# Substitutions in a minibinder against the FAS1 domain of MPB83

The binder covers a patch of strands and adjoining loops, where nonpolar side chains lie among polar and acidic ones, on the FAS1 domain of MPB83, a cell surface glycolipoprotein of Mycobacterium bovis.

Target sequence: QDPVATAASNNPMLSTLTSALSGKLNPDVNLVDTLNGGEYTVFAPTNAAFDKLPAATIDQLKTDAKLLSSILTYHVIAGQASPSRIDGTHQTLQGADLTVIGARDDLMVNNAGLVCGGVHTANATVYMIDTVL

Starting design, 70 residues: GFKSRREYIRFVRRMYRVAKTKEEFRREIRRAARAGELTEEEARTFLYLLEEKGYNINEVFLAFYEKFFQ

Folding the sequences together gives this model.
């Protein structure tokens, strides 16, 4: 079983996220070792989720390392949480809270809906979501 | 009322689409109650959480879920 950043890189629906995590979008931001090196729950926006962002915002992420790191770490909580345990308020690695409501196929993370959830990697549980948080 | 957790989540998704501000949220909750989509208790709970508890919209949806589905 692959660690989370490697698993994401093998998923074609997560190619924008993978670029953002790995220094490909912004060379000053690489979270691969951080995300592979701990136990996490990751809310992974799909390419379609990123497509909802204004083009100007995507352009900004290419040069604003603080903004990109803040956005990416807001998608990560410490510890692995199964679908039966993920609901509630969680502090993200970024520091601010997010809320999770619902169950199984109808889970909401803030205003984002679940695309696919409860995918296990070597070190993380991944929930694919339809909106960047 | 809500017949299931799934029905609640569909309502929440719709609310995020149509009610971006607390004022729009309040208006839509009252409309949904008049239309029979929410019970009086459900509508009162949403408005209490928003107005008296001062929760943001995400927190309102979570607190409602915890009260009625957990």
């Amino acid at each position: 079983q692959d660690p989370v950043a490697t698993a994401a890189s093998n998923n074609p629906m997560l190619s924008t996220l993978t670029s953002a995590l790995s220094g490909k979008l912004n060379p000053d931001v690489n979270l691969v070792d951080t995300l592979n090196g701990g136990e996490y729950t990751v809310f992974a926006p799909t390419n379609a989720a990123f497509d909802k962002l204004p083009a100007a915002t995507i352009d900004q992420l290419k040069t604003d390392a603080k903004l990109l790191s803040s956005i990416l770490t807001y998608h990560v909580i410490a510890g692995q949480a199964s679908p039966s345990r993920i609901d509630g308020t969680h502090q993200t690695l970024q520091g601010a809270d997010l809320t999770v409501i619902g169950a199984r196929d109808d889970l909401m993370v803030n205003n984002a809906g679940l695309v696919c959830g409860g995918v296990h990697t070597a070190n993380a549980t991944v929930y694919m979501i339809d909106t960047v948080l | 009322g809500f017949k299931s957790r799934r029905e609640y989540i569909r309502f929440v998704r719709r609310m995020y689409r149509v009610a971006k501000t607390k004022e729009e949220f309040r208006r839509e909750i009252r409309r949904a109650a008049r239309a029979g989509e929410l019970t009086e208790e459900e509508a009162r709970t949403f408005l209490y959480l928003l107005e008296e508890k001062g929760y943001n919209i995400n927190e309102v949806f979570l607190a409602f879920y915890e009260k009625f589905f957990q």

Every structure and outcome here is computed, and none is measured.

Residues belong to the binder unless marked as the target's. At the start, helix 1 presents Arg6, Ile9, Arg13 and Tyr16 to the surface around target Asp106 and Met108. Helix 4 lays Asn58, Leu62 and Tyr65 across the region of target Thr99 and Ile101.

## Round 1: leucine in place of Asn58, glutamine in place of Tyr65

Once these substitutions are made, the binder is predicted to bind far more loosely. Asn58 hydrogen-bonds to target Asn110, and Tyr65 covers target Ile101 and Gly102. The variant cannot be placed reliably, so either loss may matter. The starting design stays.

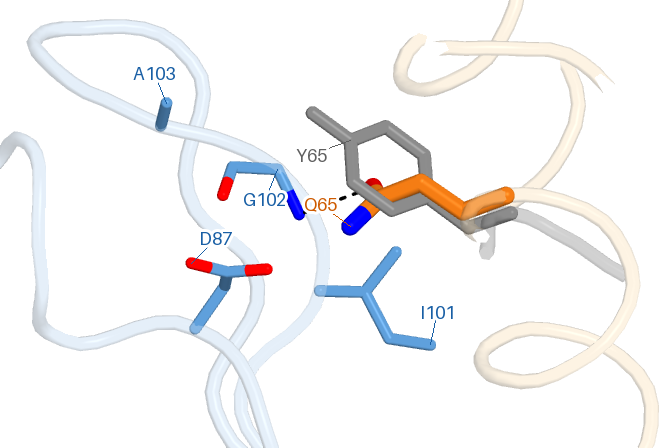
Glutamine in place of Tyr65 near target Asp87, Ile101, Gly102 and Ala103, with the old side chain gray, the new orange and target residues blue. Only one of the repeated predictions is pictured each time, with dashes for its possible hydrogen bonds; the discussion ignores those that don't recur across predictions.

## Round 2: tyrosine in place of Phe61

If this substitution is made, the binder is expected to bind worse. Either ring on helix 4 only grazes target Ile101, and Tyr16 gains a hydrogen bond to the backbone of target Asn110, so the contacts do not explain the decline. Phe61 stays.

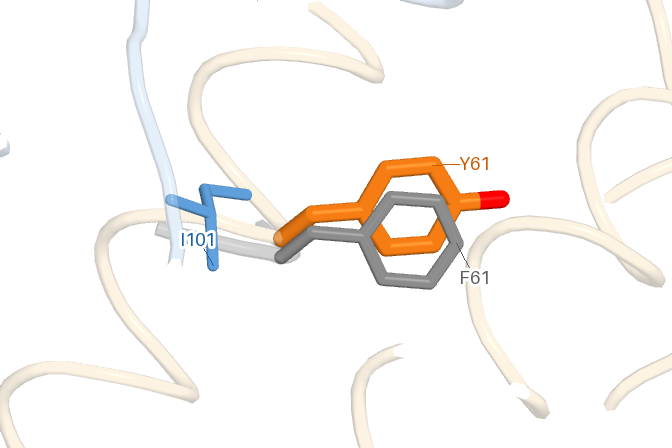
Tyrosine in place of Phe61, beside target Ile101.

## Round 3: glutamine in place of Glu66, arginine in place of Gln70

Bearing these substitutions, the binder is predicted to bind far more strongly. Terminal Arg70 forms a salt bridge with target Asp87, which Gln70 hardly reaches. Gln66 on helix 4 makes little contact but removes a nearby negative charge. Both changes plausibly suit the acidic loop, and this becomes the best design so far.

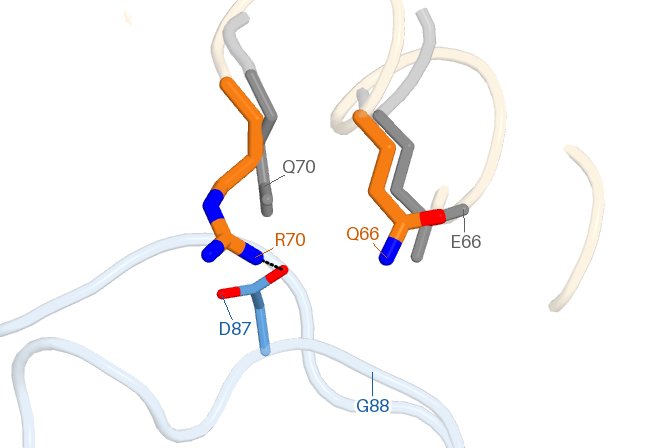
Arginine in place of Gln70 and glutamine in place of Glu66, with target Asp87 and Gly88.

## Round 4: isoleucine in place of Arg13

Isoleucine here gives essentially no change in predicted binding. Arg13 rests against target Met108 and now pairs with target Asp130. Isoleucine keeps only the first contact, suggesting that nonpolar packing, perhaps aided by new contacts from Arg5 and Ile9, can offset the salt bridge. Arg13 is retained.

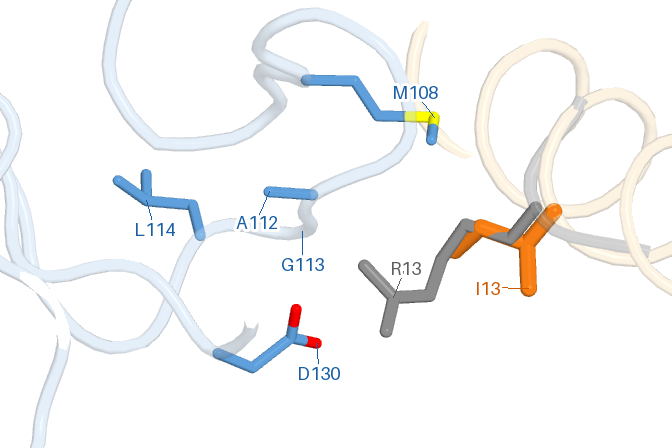
Isoleucine in place of Arg13, near target Met108 and Asp130.

## Round 5: asparagine in place of Arg13, lysine in place of Arg70

Predicted affinity for this pair is compromised. Lys70 preserves the salt bridge to target Asp87, whereas Asn13 still touches target Met108 but loses the bridge to target Asp130. Position 13 seems the likelier cause, though it is not isolated. Neither substitution is kept.

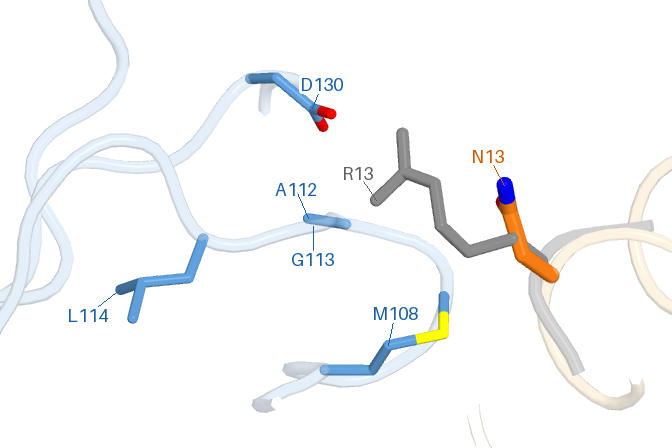
Asparagine in place of Arg13, near target Met108 and Asp130.

## Round 6: glutamine in place of Arg70

Once glutamine returns, the modelled binder holds the target more loosely. The salt bridge to target Asp87 becomes a hydrogen bond, and Tyr65 loses contact with that aspartate. Positive charge thus appears useful here, and Arg70 stays.

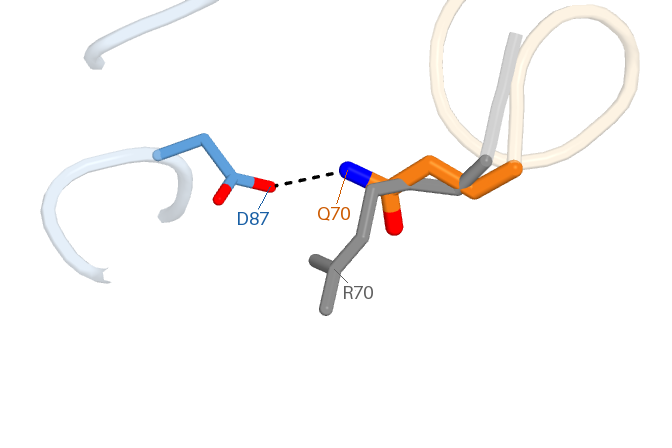
Glutamine in place of Arg70, beside target Asp87.

## Round 7: threonine in place of Asn58

If threonine is introduced, the binder is expected to bind better. It keeps asparagine's contact with target Thr99 but gives up the hydrogen bond to target Asn110. Meanwhile Arg5 reaches target Ala103 and Ile9 reaches target Leu107, so the compact side chain may let the helices settle differently. This becomes the best design so far.

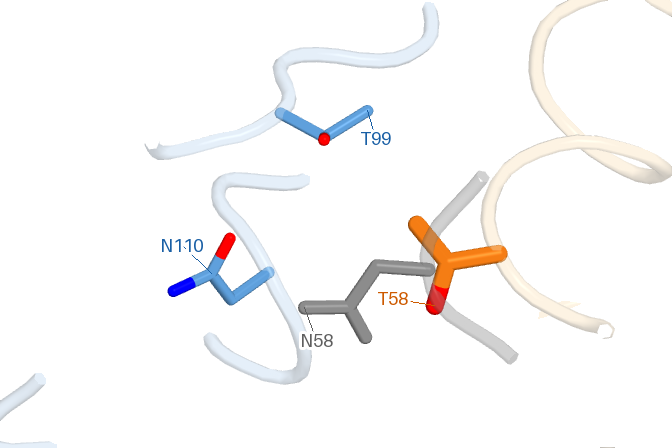
Threonine in place of Asn58, with target Thr99 and Asn110.

## Round 8: methionine in place of Phe61, arginine in place of Gln66

Bearing both substitutions, the binder is predicted to bind more strongly. Gln66 by now hydrogen-bonds to target Asp87; Arg66 both forms a salt bridge with it and bonds to its backbone. Met61, like phenylalanine, only brushes target Ile101. The charge pairing is a plausible explanation, but neither substitution is tested alone. Both are carried forward.

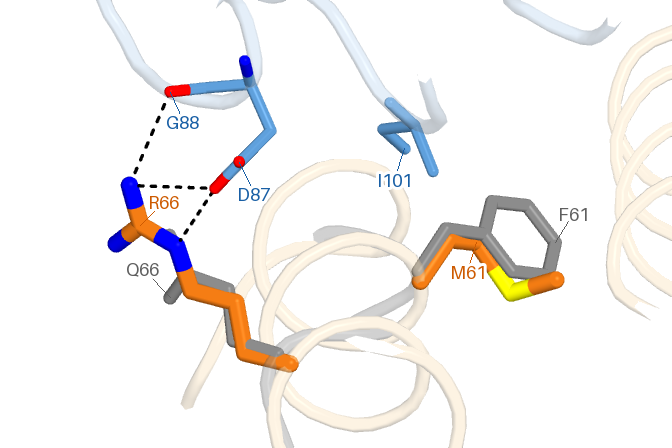
Arginine in place of Gln66 and methionine in place of Phe61, with target Asp87, Gly88 and Ile101.

## Round 9: phenylalanine in place of Tyr55, threonine in place of Asn56

This pair brings no appreciable change in computed binding. Neither loop position touches the target consistently before or after, which probably explains the tolerance. The best design so far stands.

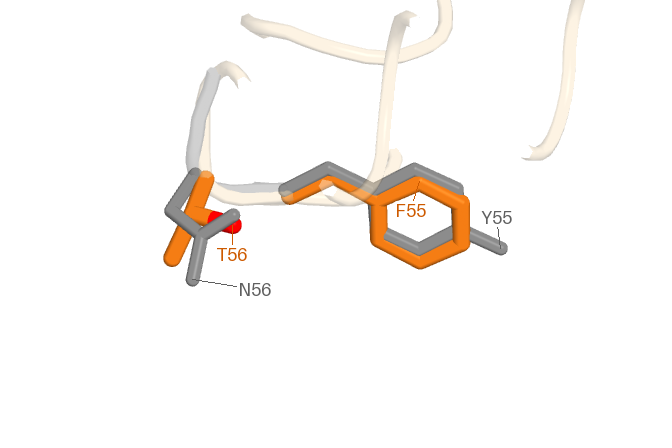
Phenylalanine in place of Tyr55 and threonine in place of Asn56, with no target residue close enough to draw.

## Round 10: arginine in place of Leu62, glutamate in place of Arg66

Predicted affinity for this variant is severely compromised, and it is set aside. Leu62 lies against target Gly88 and Ile101, and Arg66 pairs with target Asp87. No dependable binding arrangement emerges for the variant, perhaps because it puts charge on a nonpolar contact and acid beside acid.

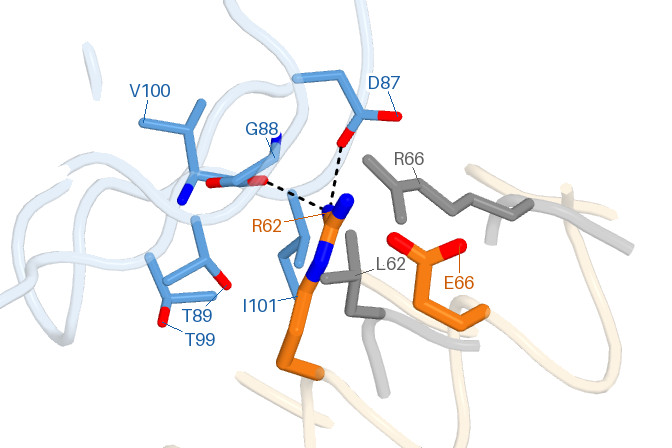
Arginine in place of Leu62 and glutamate in place of Arg66, near target Asp87, Gly88 and Ile101.

## Round 11: phenylalanine in place of Ile9, aspartate in place of Tyr55

Once both are introduced, the binder is predicted to bind far more loosely. Phe9 meets target Ile101, Asp106, Leu107 and Met108, just as isoleucine does, while position 55 remains off the interface. Arg5 loses target Gly102 and Ala103, so the bulkier ring may displace helix 1, although Asp55 could instead disturb the binder's fold. Neither is kept.

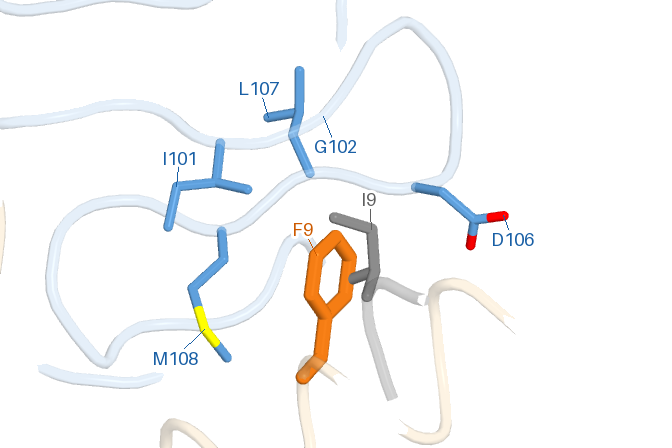
Phenylalanine in place of Ile9, among target Ile101, Asp106, Leu107 and Met108.

## Round 12: serine in place of Arg13

If serine is introduced, the binder is expected to bind far worse, and its position on the target becomes uncertain. Serine is probably too short and polar to replace either arginine's packing against target Met108 or its salt bridge to target Asp130. Arg13 stays.

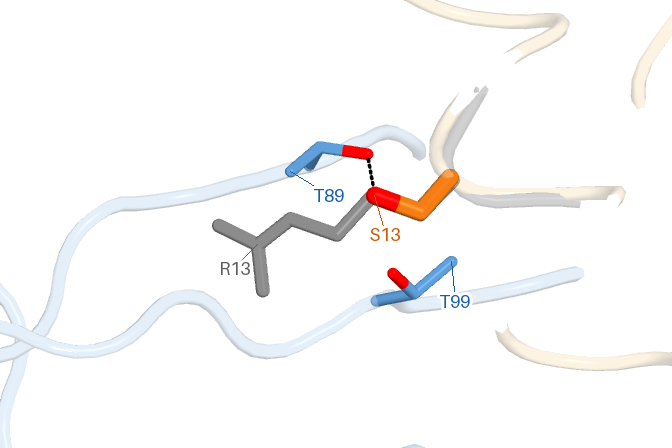
Serine in place of Arg13, with the old binder laid onto the new pose and target Thr89 and Thr99 drawn.

## Round 13: tyrosine in place of Arg6, serine in place of Leu62

Bearing this pair, the binder is predicted to bind far less strongly, with no trustworthy placement. Tyrosine cannot reproduce the salt bridge from Arg6 to target Asp106, and serine lacks the nonpolar bulk that Leu62 sets against target Ile101. Either could be responsible, and both are dropped.

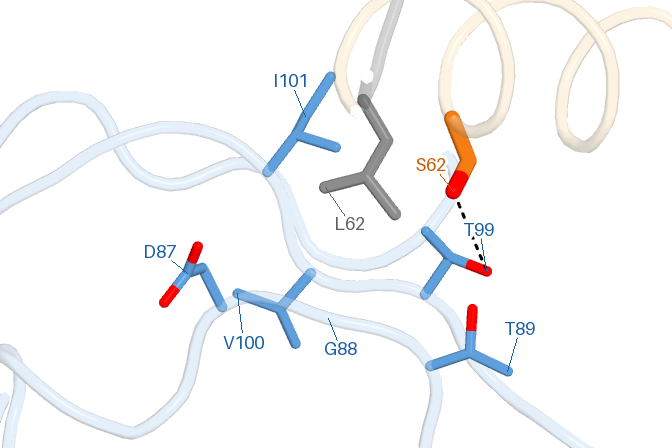
Serine in place of Leu62, near target Gly88, Thr99 and Ile101.

## Round 14: threonine in place of Arg13, glutamine in place of Tyr65

These substitutions give a far worse predicted binder and are discarded. Tyr65 contacts target Asp87, Ile101 and Gly102 and hydrogen-bonds to the glycine's backbone, while Arg13 spans target Met108 and Asp130. The variant's contacts cannot be assigned reliably, but the smaller side chains may weaken the hold of both helices.

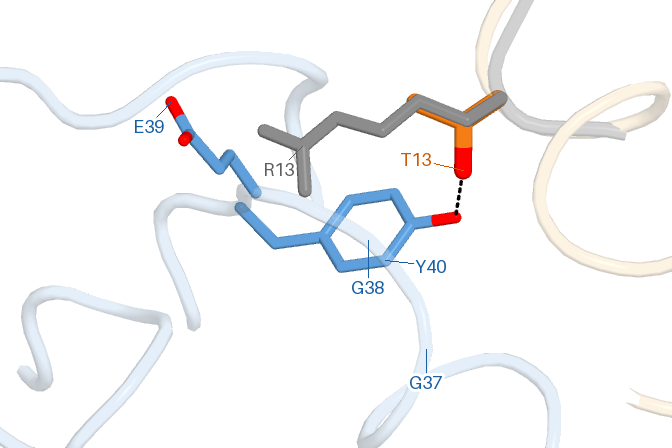
Threonine in place of Arg13, with the old binder laid onto the new pose and target Gly37 to Tyr40 drawn.

## Round 15: glutamate in place of Arg6, leucine in place of Met61

Predicted affinity for this pair is slightly compromised. Glu6 still touches target Asp106, but like charges replace the salt bridge. Leu61, like methionine, skims target Ile101. The small penalty suggests that this bridge is secondary, unless leucine compensates. Neither substitution is kept.

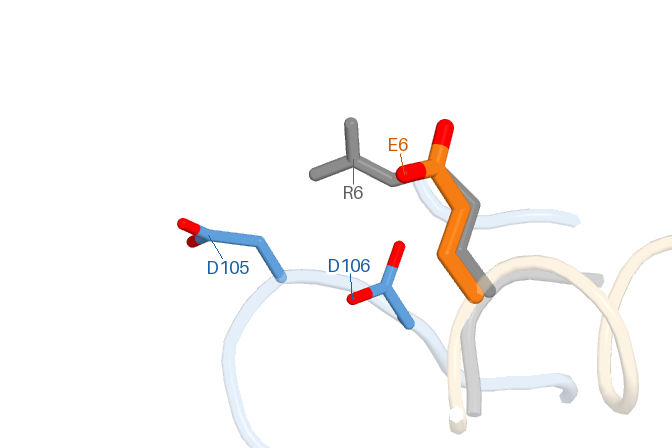
Glutamate in place of Arg6, near target Asp105 and Asp106.

## Round 16: asparagine in place of Arg13

Once asparagine alone is introduced, the binder is predicted to bind far more loosely. It touches target Met108 but loses the salt bridge to target Asp130. Isoleucine tolerates that loss in an earlier design, so asparagine's short, polar side chain is probably part of the problem. Arg13 stays.

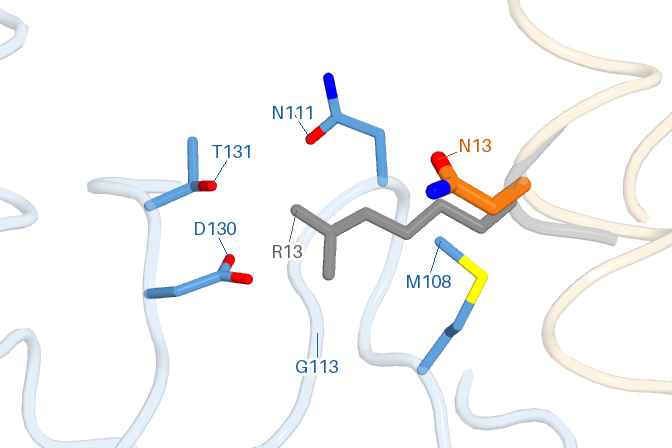
Asparagine in place of Arg13, near target Met108, Asn111 and Asp130.

## The final design

The best design overall comes from round 8 and is predicted to bind far better than the start, with a confidently modelled interface. It carries threonine in place of Asn58, methionine in place of Phe61, and arginine in place of both Glu66 and Gln70.

Final sequence: GFKSRREYIRFVRRMYRVAKTKEEFRREIRRAARAGELTEEEARTFLYLLEEKGYNITEVMLAFYRKFFR

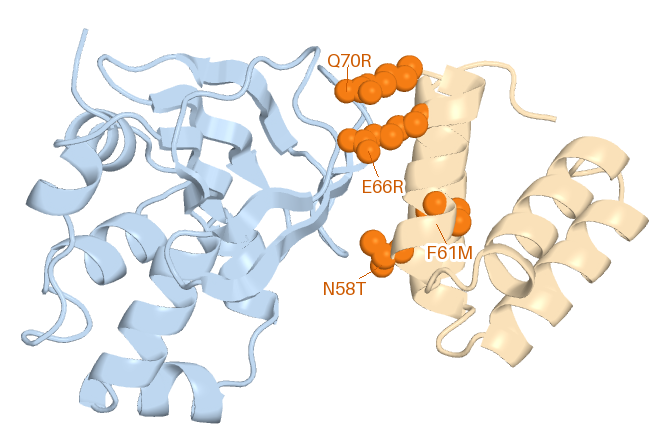
The final complex, with the target pale blue, the binder pale orange and side chains that differ from the start as orange spheres.

## What this target wants from a binder

The predictions favor a nonpolar center, with Ile9, Leu62 and Tyr65 around target Ile101, and Tyr16 against target Met108. Position 13 appears to need a long or hydrophobic side chain, such as arginine or isoleucine, and position 58 prefers threonine to asparagine. At the edge, they favor positive charge facing target Asp87, from Arg70 and probably Arg66, and more tentatively from Arg6 facing target Asp106.

They disfavor short polar residues at position 13 and tyrosine at 61. Added bulk at 9, polar or charged replacements at 62 and 65, and acid at 66 also look best avoided, though that evidence comes only from paired substitutions.